# Designing a minibinder against a DarT domain protein

The target was a DarT domain-containing protein from the Terrabacteria group.

Target sequence: MSLVTTISSSALKVGKHKIPKYLYHITPTKNVENIQKKGLQMTEDDLFGEGVFMFDLANLTKFWTKTNNKQKTNFAQTLIDYVTRRSGNFSISIFRIPTKNIPTDALSIRRQDKLFEIVNKYETTSDIYNAYARKEITEKVMDEITIGSPATLSNKFDRKKIPIEYILEENIPAKDIELFGTAKVDFNNLDLKSILKQLFADKKENIFLYKFL

Starting binder sequence: GLKGMTIEEYRQLLKEHPDFPFRIARILIREVSLEEYKRILDQLAPFMTPRQLYAFEKVYRREKARQQ

This is the structural model for those sequences.
């Protein structure tokens, strides 16, 4: 082993990114019974790749009430709209997933700010993919908004400064998830801070939320 | 399984399940070799929508990088 090879090994270790101890999944409360019975099954959306979609708590709370002035979008409202499809009166629930129980080599990270930029520019998912075929959207950008990049590797973006999402490309068994909280959503009087506080009402993580709300 | 299907059978599968190109690609990459997956992809590509093609290419690139 040369000195260069030894130095390269050390540099490789520095390049790995630490995964949060817990990740969180938000879903309509109507899904809770099925999730507790069957676990979290991978889903495939019109735009997104296949996976289980989750958030880091610190990141989620930091950006929950923030509004992107350029796009006039609010992260929490956009997420709730997406999750609930904005129909009827809704209750949403949050599950906690210990990352020690999931295969982190199947875990990707995706920047939500870039995703929302693209979905706000085009009318349909088909328009987005046609724009990609016309080279208006690069392969790099498509990768960033569909499946993302490996979560354990370094990124060129600061995970603390933008809203991000984790995507696991495996199902998660029911035994490895915990129903953590539930909140009501009133679309006629949307109170984003109250929703987040309800989700964590009886948890030690509620104290953590004051740092970001 | 998806192993051993003809190209026409793969085309029909993609047509019958237009909302699940990533799932079909994931199942296929896990059932056949990387070389066989690429062969199937190359033969299917002229008949794929942009979403189907992107899904199959993304799955291929990711698996190829993993095997390096």
């Amino acid at each position: 082993m040369s000195l260069v090879t030894t130095i390269s090994s050390s540099a490789l270790k520095v390049g790995k990114h630490k995964i949060p101890k817990y990740l969180y999944h938000i879903t309509p409360t109507k899904n809770v019974e099925n999730i507790q019975k069957k676990g979290l099954q991978m889903t495939e959306d019109d735009l997104f790749g296949e996976g289980v979609f989750m958030f880091d708590l610190a990141n989620l709370t930091k950006f929950w009430t923030k509004t992107n002035n350029k796009q006039k979008t609010n992260f929490a409202q956009t997420l709730i709209d997406y999750v609930t499809r904005r129909s009827g009166n809704f209750s949403i629930s949050i599950f906690r997933i210990p990352t020690k129980n999931i295969p982190t080599d199947a875990l990707s990270i995706r920047r939500q700010d870039k995703l929302f930029e693209i979905v706000n520019k085009y009318e349909t998912t088909s328009d987005i993919y046609n724009a990609y075929a016309r080279k208006e959207i690069t392969e790099k950008v498509m990768d960033e908004i569909t499946i993302g990049s490996p979560a354990t590797l370094s990124n060129k973006f600061d995970r603390k400064k933008i809203p991000i999402e984790y995507i696991l490309e495996e199902n998660i068994p029911a035994k490895d998830i915990e129903l953590f909280g539930t909140a009501k959503v009133d679309f006629n009087n949307l109170d984003l801070k109250s929703i987040l506080k309800q989700l964590f009402a009886d948890k030690k993580e509620n104290i953590f939320l004051y740092k970001f709300l | 399984g998806l192993k051993g299907m003809t190209i026409e059978e793969y085309r029909q599968l993609l047509k019958e399940h237009p909302d699940f190109p990533f799932r079909i690609a994931r199942i296929l990459i896990r059932e056949v070799s990387l070389e066989e997956y690429k062969r199937i992809l190359d033969q299917l590509a002229p008949f794929m929508t942009p979403r189907q093609l992107y899904a199959f290419e993304k799955v291929y690139r990711r698996e190829k990088a993993r095997q390096q």

All structures and effects described here were computed, with each modelled complex judged at its interface, and none was measured.

## Contacts with the target's Glu44 and Glu169

The first mutant combined Pro21Tyr and Arg51Val. Pro21, in binder helix 2, only grazed the target's Glu44. Arg51, in helix 4, formed a salt bridge with Glu44, hydrogen-bonded to the backbone of target Asp45 and Asp46, and lay against Asp46 and Tyr129. The pair was predicted to diminish binding sharply, leaving no reliable pose. Valine offers that acidic stretch neither charge nor hydrogen bonds, though the tyrosine may also have contributed.

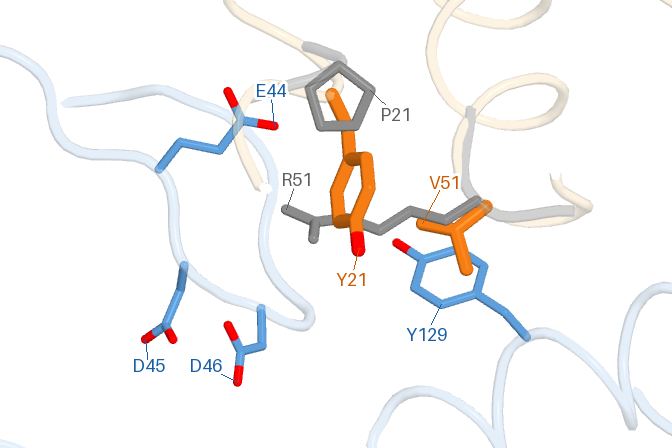
Arg51Val and Pro21Tyr laid onto the earlier pose near target Glu44, Asp45, Asp46 and Tyr129, with old side chains gray, new ones orange and target residues blue. Each close-up shows one of several predicted models, with close polar atoms joined by dashes; some don't hold up in repeat predictions, and the text doesn't count them.

Arg62Lys and Ala65Lys came next, both in helix 4. Arg62 had hydrogen-bonded to target Ser108 and paired with Glu169, while Ala65 had no lasting contact. These changes were predicted to boost binding, and the mutant became the running best. Lys62 kept only the Glu169 salt bridge, and Lys65 found no steady partner. The contacts do not explain the gain, although extra positive charge may suit this acidic surface.

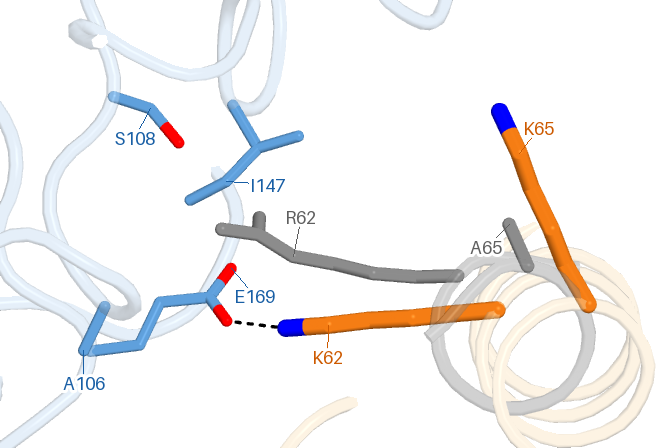
Arg62Lys and Ala65Lys with target Ser108, Ile147 and Glu169.

## Helix 2 and the target's Glu50

With both lysines carried forward, Phe22His and Arg26Ile altered helix 2. Phe22 rested on target Glu44 and Gly49, with a backbone hydrogen bond to Glu44. Arg26 leaned on target Met42 and formed a salt bridge with Glu50. Predicted binding fell steeply. His22 stayed against the same residues without the hydrogen bond, Ile26 lost steady contact, and the binder's Arg23 and Arg51 each gave up a bond to the target backbone. A short, uncharged side chain at 26 probably served Glu50 poorly, but the two effects could not be separated.

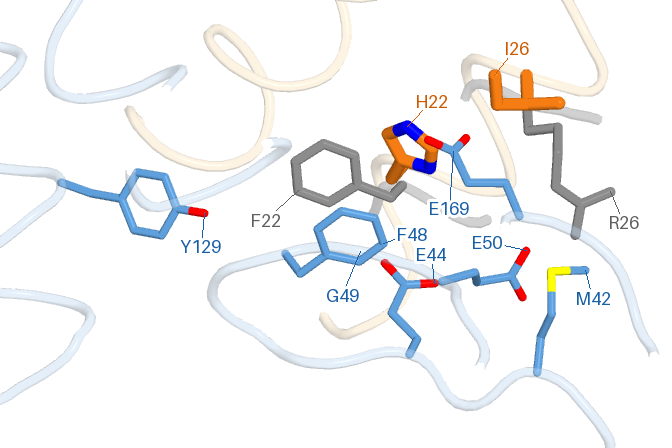
Phe22His and Arg26Ile with target Met42, Glu44, Gly49 and Glu50.

Another mutant paired Phe20Tyr, at a binder loop residue that brushed target Glu44, with Arg26Gln at the Glu50 salt bridge. It was predicted to diminish binding greatly, and no trustworthy pose emerged. Glutamine is polar but neutral, so the missing charge was a plausible cause.

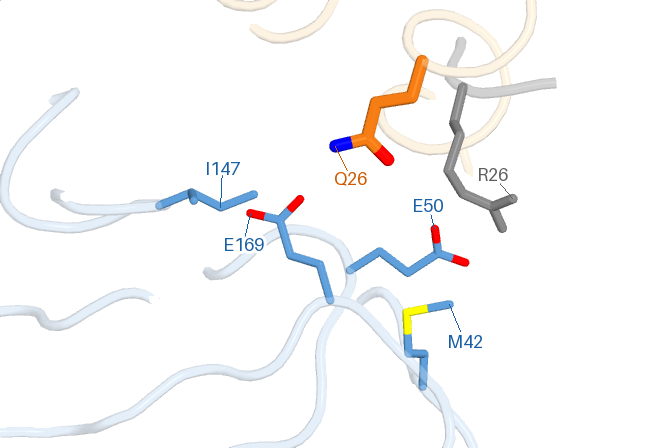
Arg26Gln with target Met42, Glu50 and Glu169.

## Arg51 and the acidic stretch

Pro21Val and Arg51Tyr returned to the binder's light touch on Glu44 and its bonds along target residues 44 to 46. The model predicted much weaker binding and could not place the binder with confidence. Tyrosine has bulk and a hydroxyl group, but presumably could not stand in for arginine's charge.

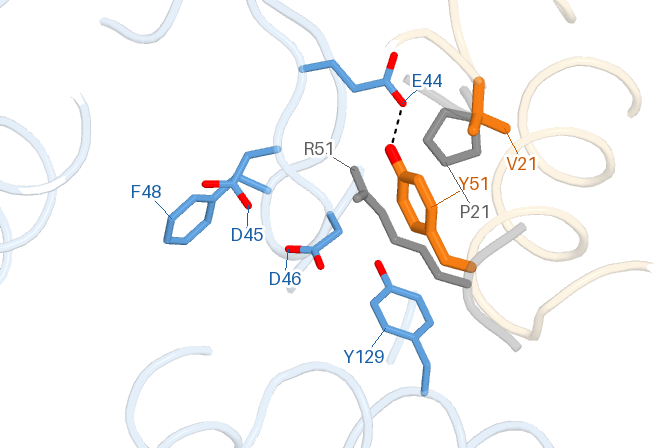
Arg51Tyr and Pro21Val with target Glu44, Asp45, Asp46 and Tyr129.

Arg51His was then tried with Lys58Asn. Binder Lys58, further along helix 4, had lain against target Asp143 and Ile147 and formed a salt bridge with Asp143. This combination was predicted to diminish binding. His51 still touched Asp46 and Tyr129 and bonded to the Asp46 backbone, but lost the Glu44 salt bridge and the Asp45 bond. Asn58 only skimmed its neighbours, while binder Arg26 gained contacts with Glu169 and the Glu50 backbone. Histidine seemed to do only part of arginine's job.

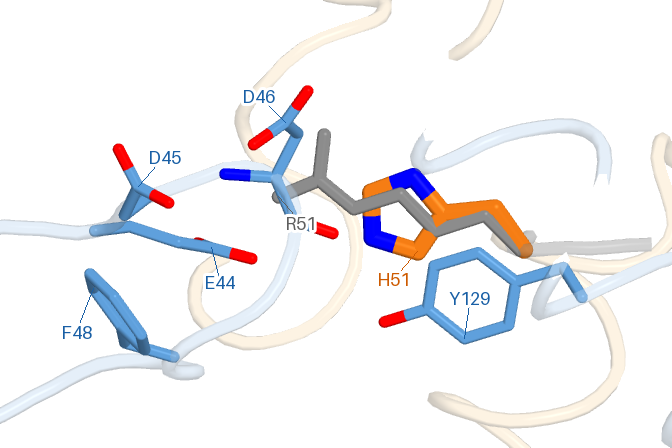
Arg51His with target Glu44, Asp45, Asp46 and Tyr129.

Arg26Leu and Arg51Ala replaced the binder's partners for Glu50 and Glu44 together. A large predicted loss of binding followed, with no dependable pose. Neither nonpolar side chain can pair with a carboxylate, which likely left both acidic sites poorly matched.

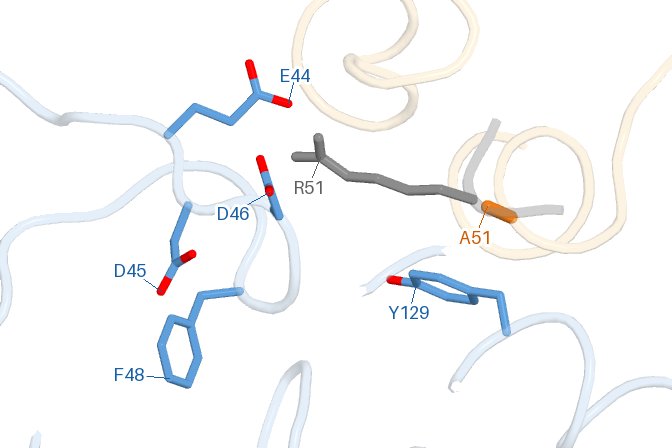
Arg51Ala with target Glu44, Asp45, Asp46 and Tyr129.

## The pocket around Tyr54

Phe20Trp and Tyr54Trp enlarged two binder aromatics. Phe20 sat at the edge by Glu44. Tyr54, in helix 4, nestled among target Tyr129, Tyr132, Met142 and Thr146, hydrogen-bonding to Asp143, Thr146 and the backbone of Met142 and Asp143. The mutant was predicted to diminish binding severely, and its placement was uncertain. Tryptophan is wider and lacks the hydroxyl, so it may have fitted this pocket badly.

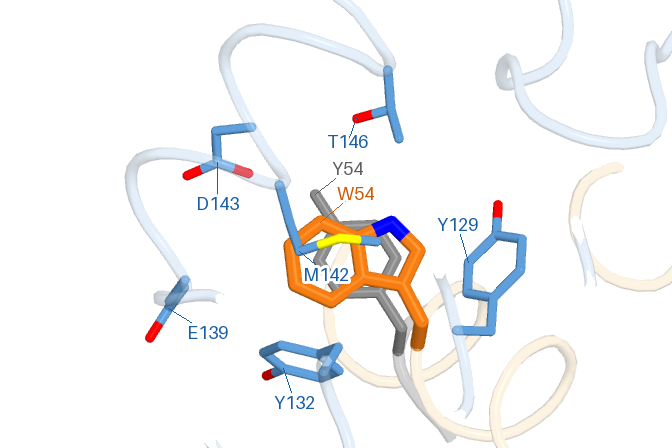
Tyr54Trp with target Tyr129, Tyr132, Met142, Asp143 and Thr146.

Tyr54Trp appeared again with Arg51Gln, changing two binder residues that both touched target Tyr129. Predicted binding dropped far below the running best, without a credible pose. Either the altered ring or the loss of charge beside Glu44 could have been responsible.

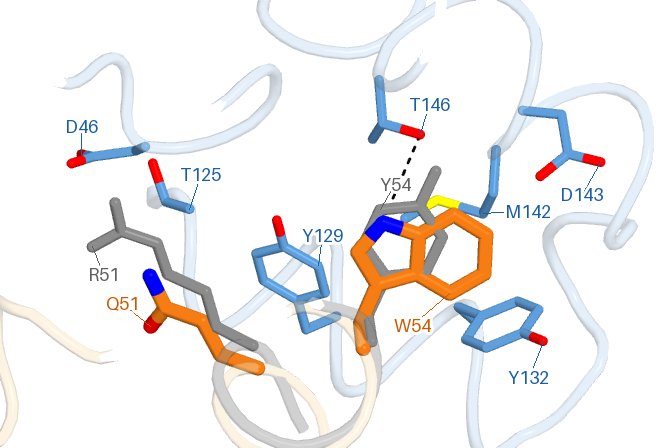
Tyr54Trp and Arg51Gln with target Asp46, Tyr129, Tyr132 and Met142.

Phe20Lys and Tyr54Leu swapped the peripheral loop ring for a charge and the pocket ring for a branched side chain. They were predicted to diminish binding heavily, and the complex could not be modelled reliably. Leucine was the likelier cause, since it is hydrophobic but lacks tyrosine's reach and hydrogen bonding.

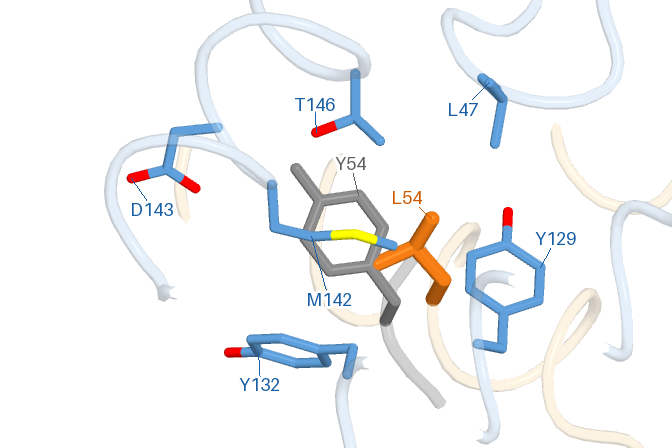
Tyr54Leu with target Leu47, Tyr129, Tyr132 and Met142.

## Along the target's Met42 and Glu44

Phe20Met, at the loop edge, accompanied Arg23Tyr in helix 2. Binder Arg23 had paired with target Glu50, hydrogen-bonded to the Met42 backbone, and used its own backbone to bond to Glu44. The prediction was for diminished binding. Met20 grazed Glu44 just as phenylalanine had, while Tyr23 kept only the backbone bond to Glu44. The loss therefore probably came from removing arginine's side-chain contacts.

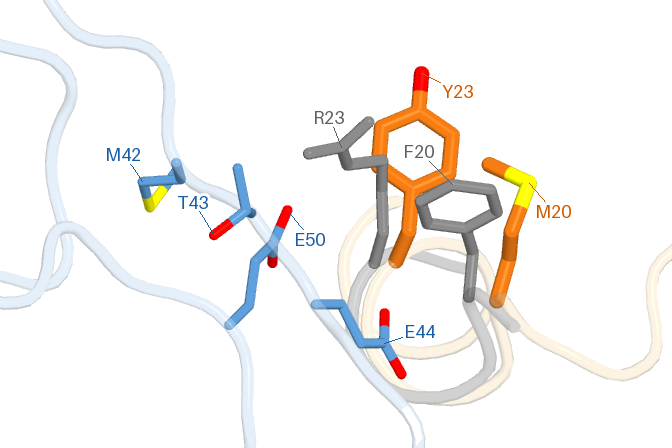
Arg23Tyr and Phe20Met with target Met42, Glu44 and Glu50.

Pro21Lys with Arg51Tyr added a positive charge at the fringe of Glu44 while removing its salt-bridge partner. This too was predicted to diminish binding, by a wide margin, and gave no convincing pose. A lysine at 21 apparently could not make up for the arginine.

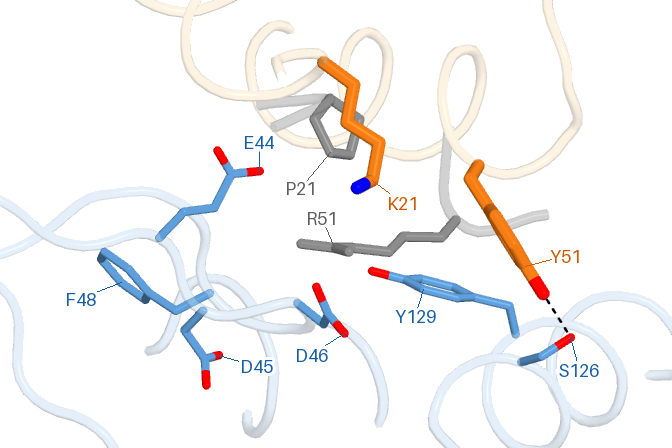
Arg51Tyr and Pro21Lys with target Glu44, Asp45, Asp46 and Tyr129.

## Helix 4, from target Tyr132 to Glu169

Tyr54Glu and Glu57Gln changed the binder's pocket tyrosine and a neighbour that lightly touched target Tyr132. Binding was predicted to suffer badly, and no secure pose was found. Glutamate would put a negative charge among hydrophobic residues and close to Asp143, a likely mismatch.

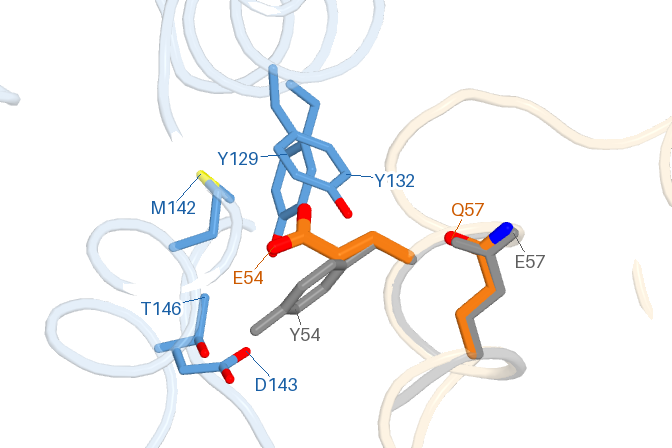
Tyr54Glu and Glu57Gln laid onto the earlier pose with target Tyr129, Tyr132, Met142 and Asp143.

Lys58Ser and Val59His replaced the binder lysine beside target Asp143 and Ile147 and a valine with no regular contact. Together they were predicted to boost binding, and both joined the running best. Ser58 merely brushed Ile147, His59 just reached Glu169, and binder Tyr54 no longer rested on Thr146. These contacts do not account for the gain, but they suggest that the salt bridge from position 58 was dispensable.

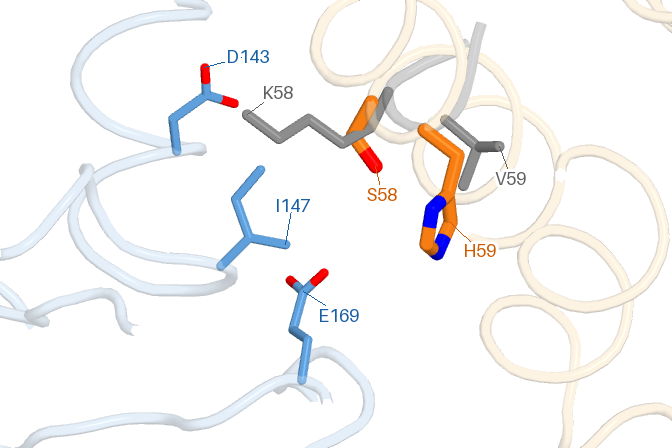
Lys58Ser and Val59His with target Asp143, Ile147 and Glu169.

On that background, Phe20Lys was combined with Lys62Arg. Binder Phe20 still only skimmed Glu44, and Lys62 paired with Glu169. A boost in binding was predicted, making this the running best. Lys20 made no steady contact, while Arg62 kept the salt bridge, settled against target Phe48 and Thr146, and hydrogen-bonded to the Phe48 backbone. The pose shifted: binder Phe22 gained target Asp46 and Phe48, and Pro50 gained Asn130, while binder residues 22, 23 and 51 lost hydrogen bonds to Glu44 or Asp46. Arginine's broad head group may suit the new pose, though neither change was tested alone.

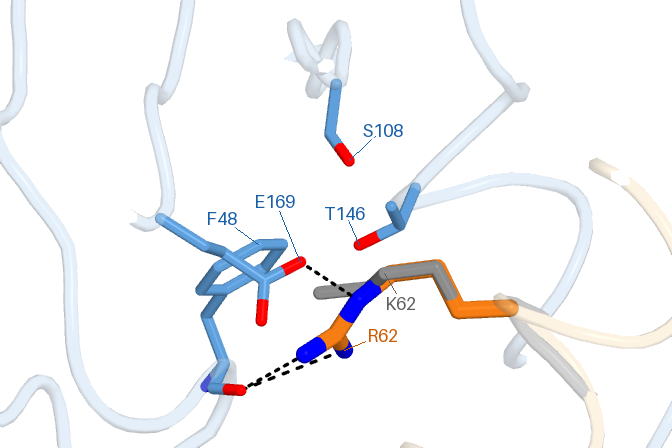
Lys62Arg with target Phe48, Ser108, Thr146 and Glu169, the old binder laid onto the new pose.

## The whole interface

That mutant was the best overall, with a confidently modelled interface and a large predicted boost in binding over the start. It carried Phe20Lys, Lys58Ser, Val59His and Ala65Lys, with position 62 back at arginine.

Final binder sequence: GLKGMTIEEYRQLLKEHPDKPFRIARILIREVSLEEYKRILDQLAPFMTPRQLYAFESHYRREKKRQQ

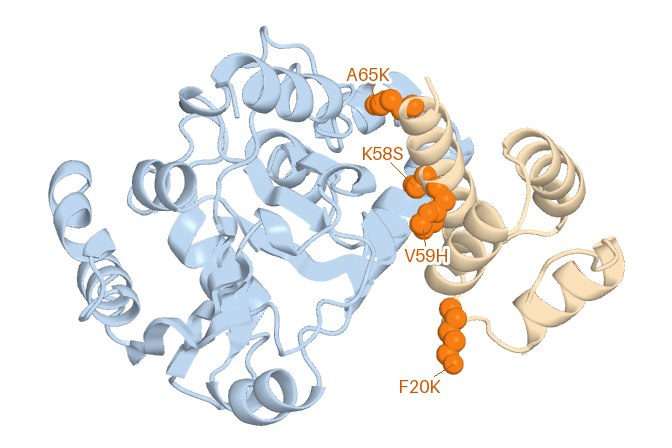
The final complex, with the target pale blue, the binder pale orange and side chains that differ from the start as orange spheres.

Although changes always came in pairs, the predictions consistently favored arginines at binder positions 23 and 26 for target Glu50, and at 51 for Glu44. They also favored tyrosine at 54, which ended among target Leu47, Tyr129, Tyr132 and Met142, hydrogen-bonded to the Leu47 backbone. Binder Phe22 covered target Glu44, Asp46, Phe48 and Gly49.

Further along helix 4, the best model paired binder Arg61 and Lys65 with target Asp143, and Arg62 and Arg66 with Glu169. Position 62 accepted either lysine or arginine, and 20, 58 and 59 had room for change. The predictions favor long, positive side chains around a pocket-filling tyrosine, and argue against neutral replacements at 23, 26 or 51 and against tryptophan, leucine or glutamate at 54.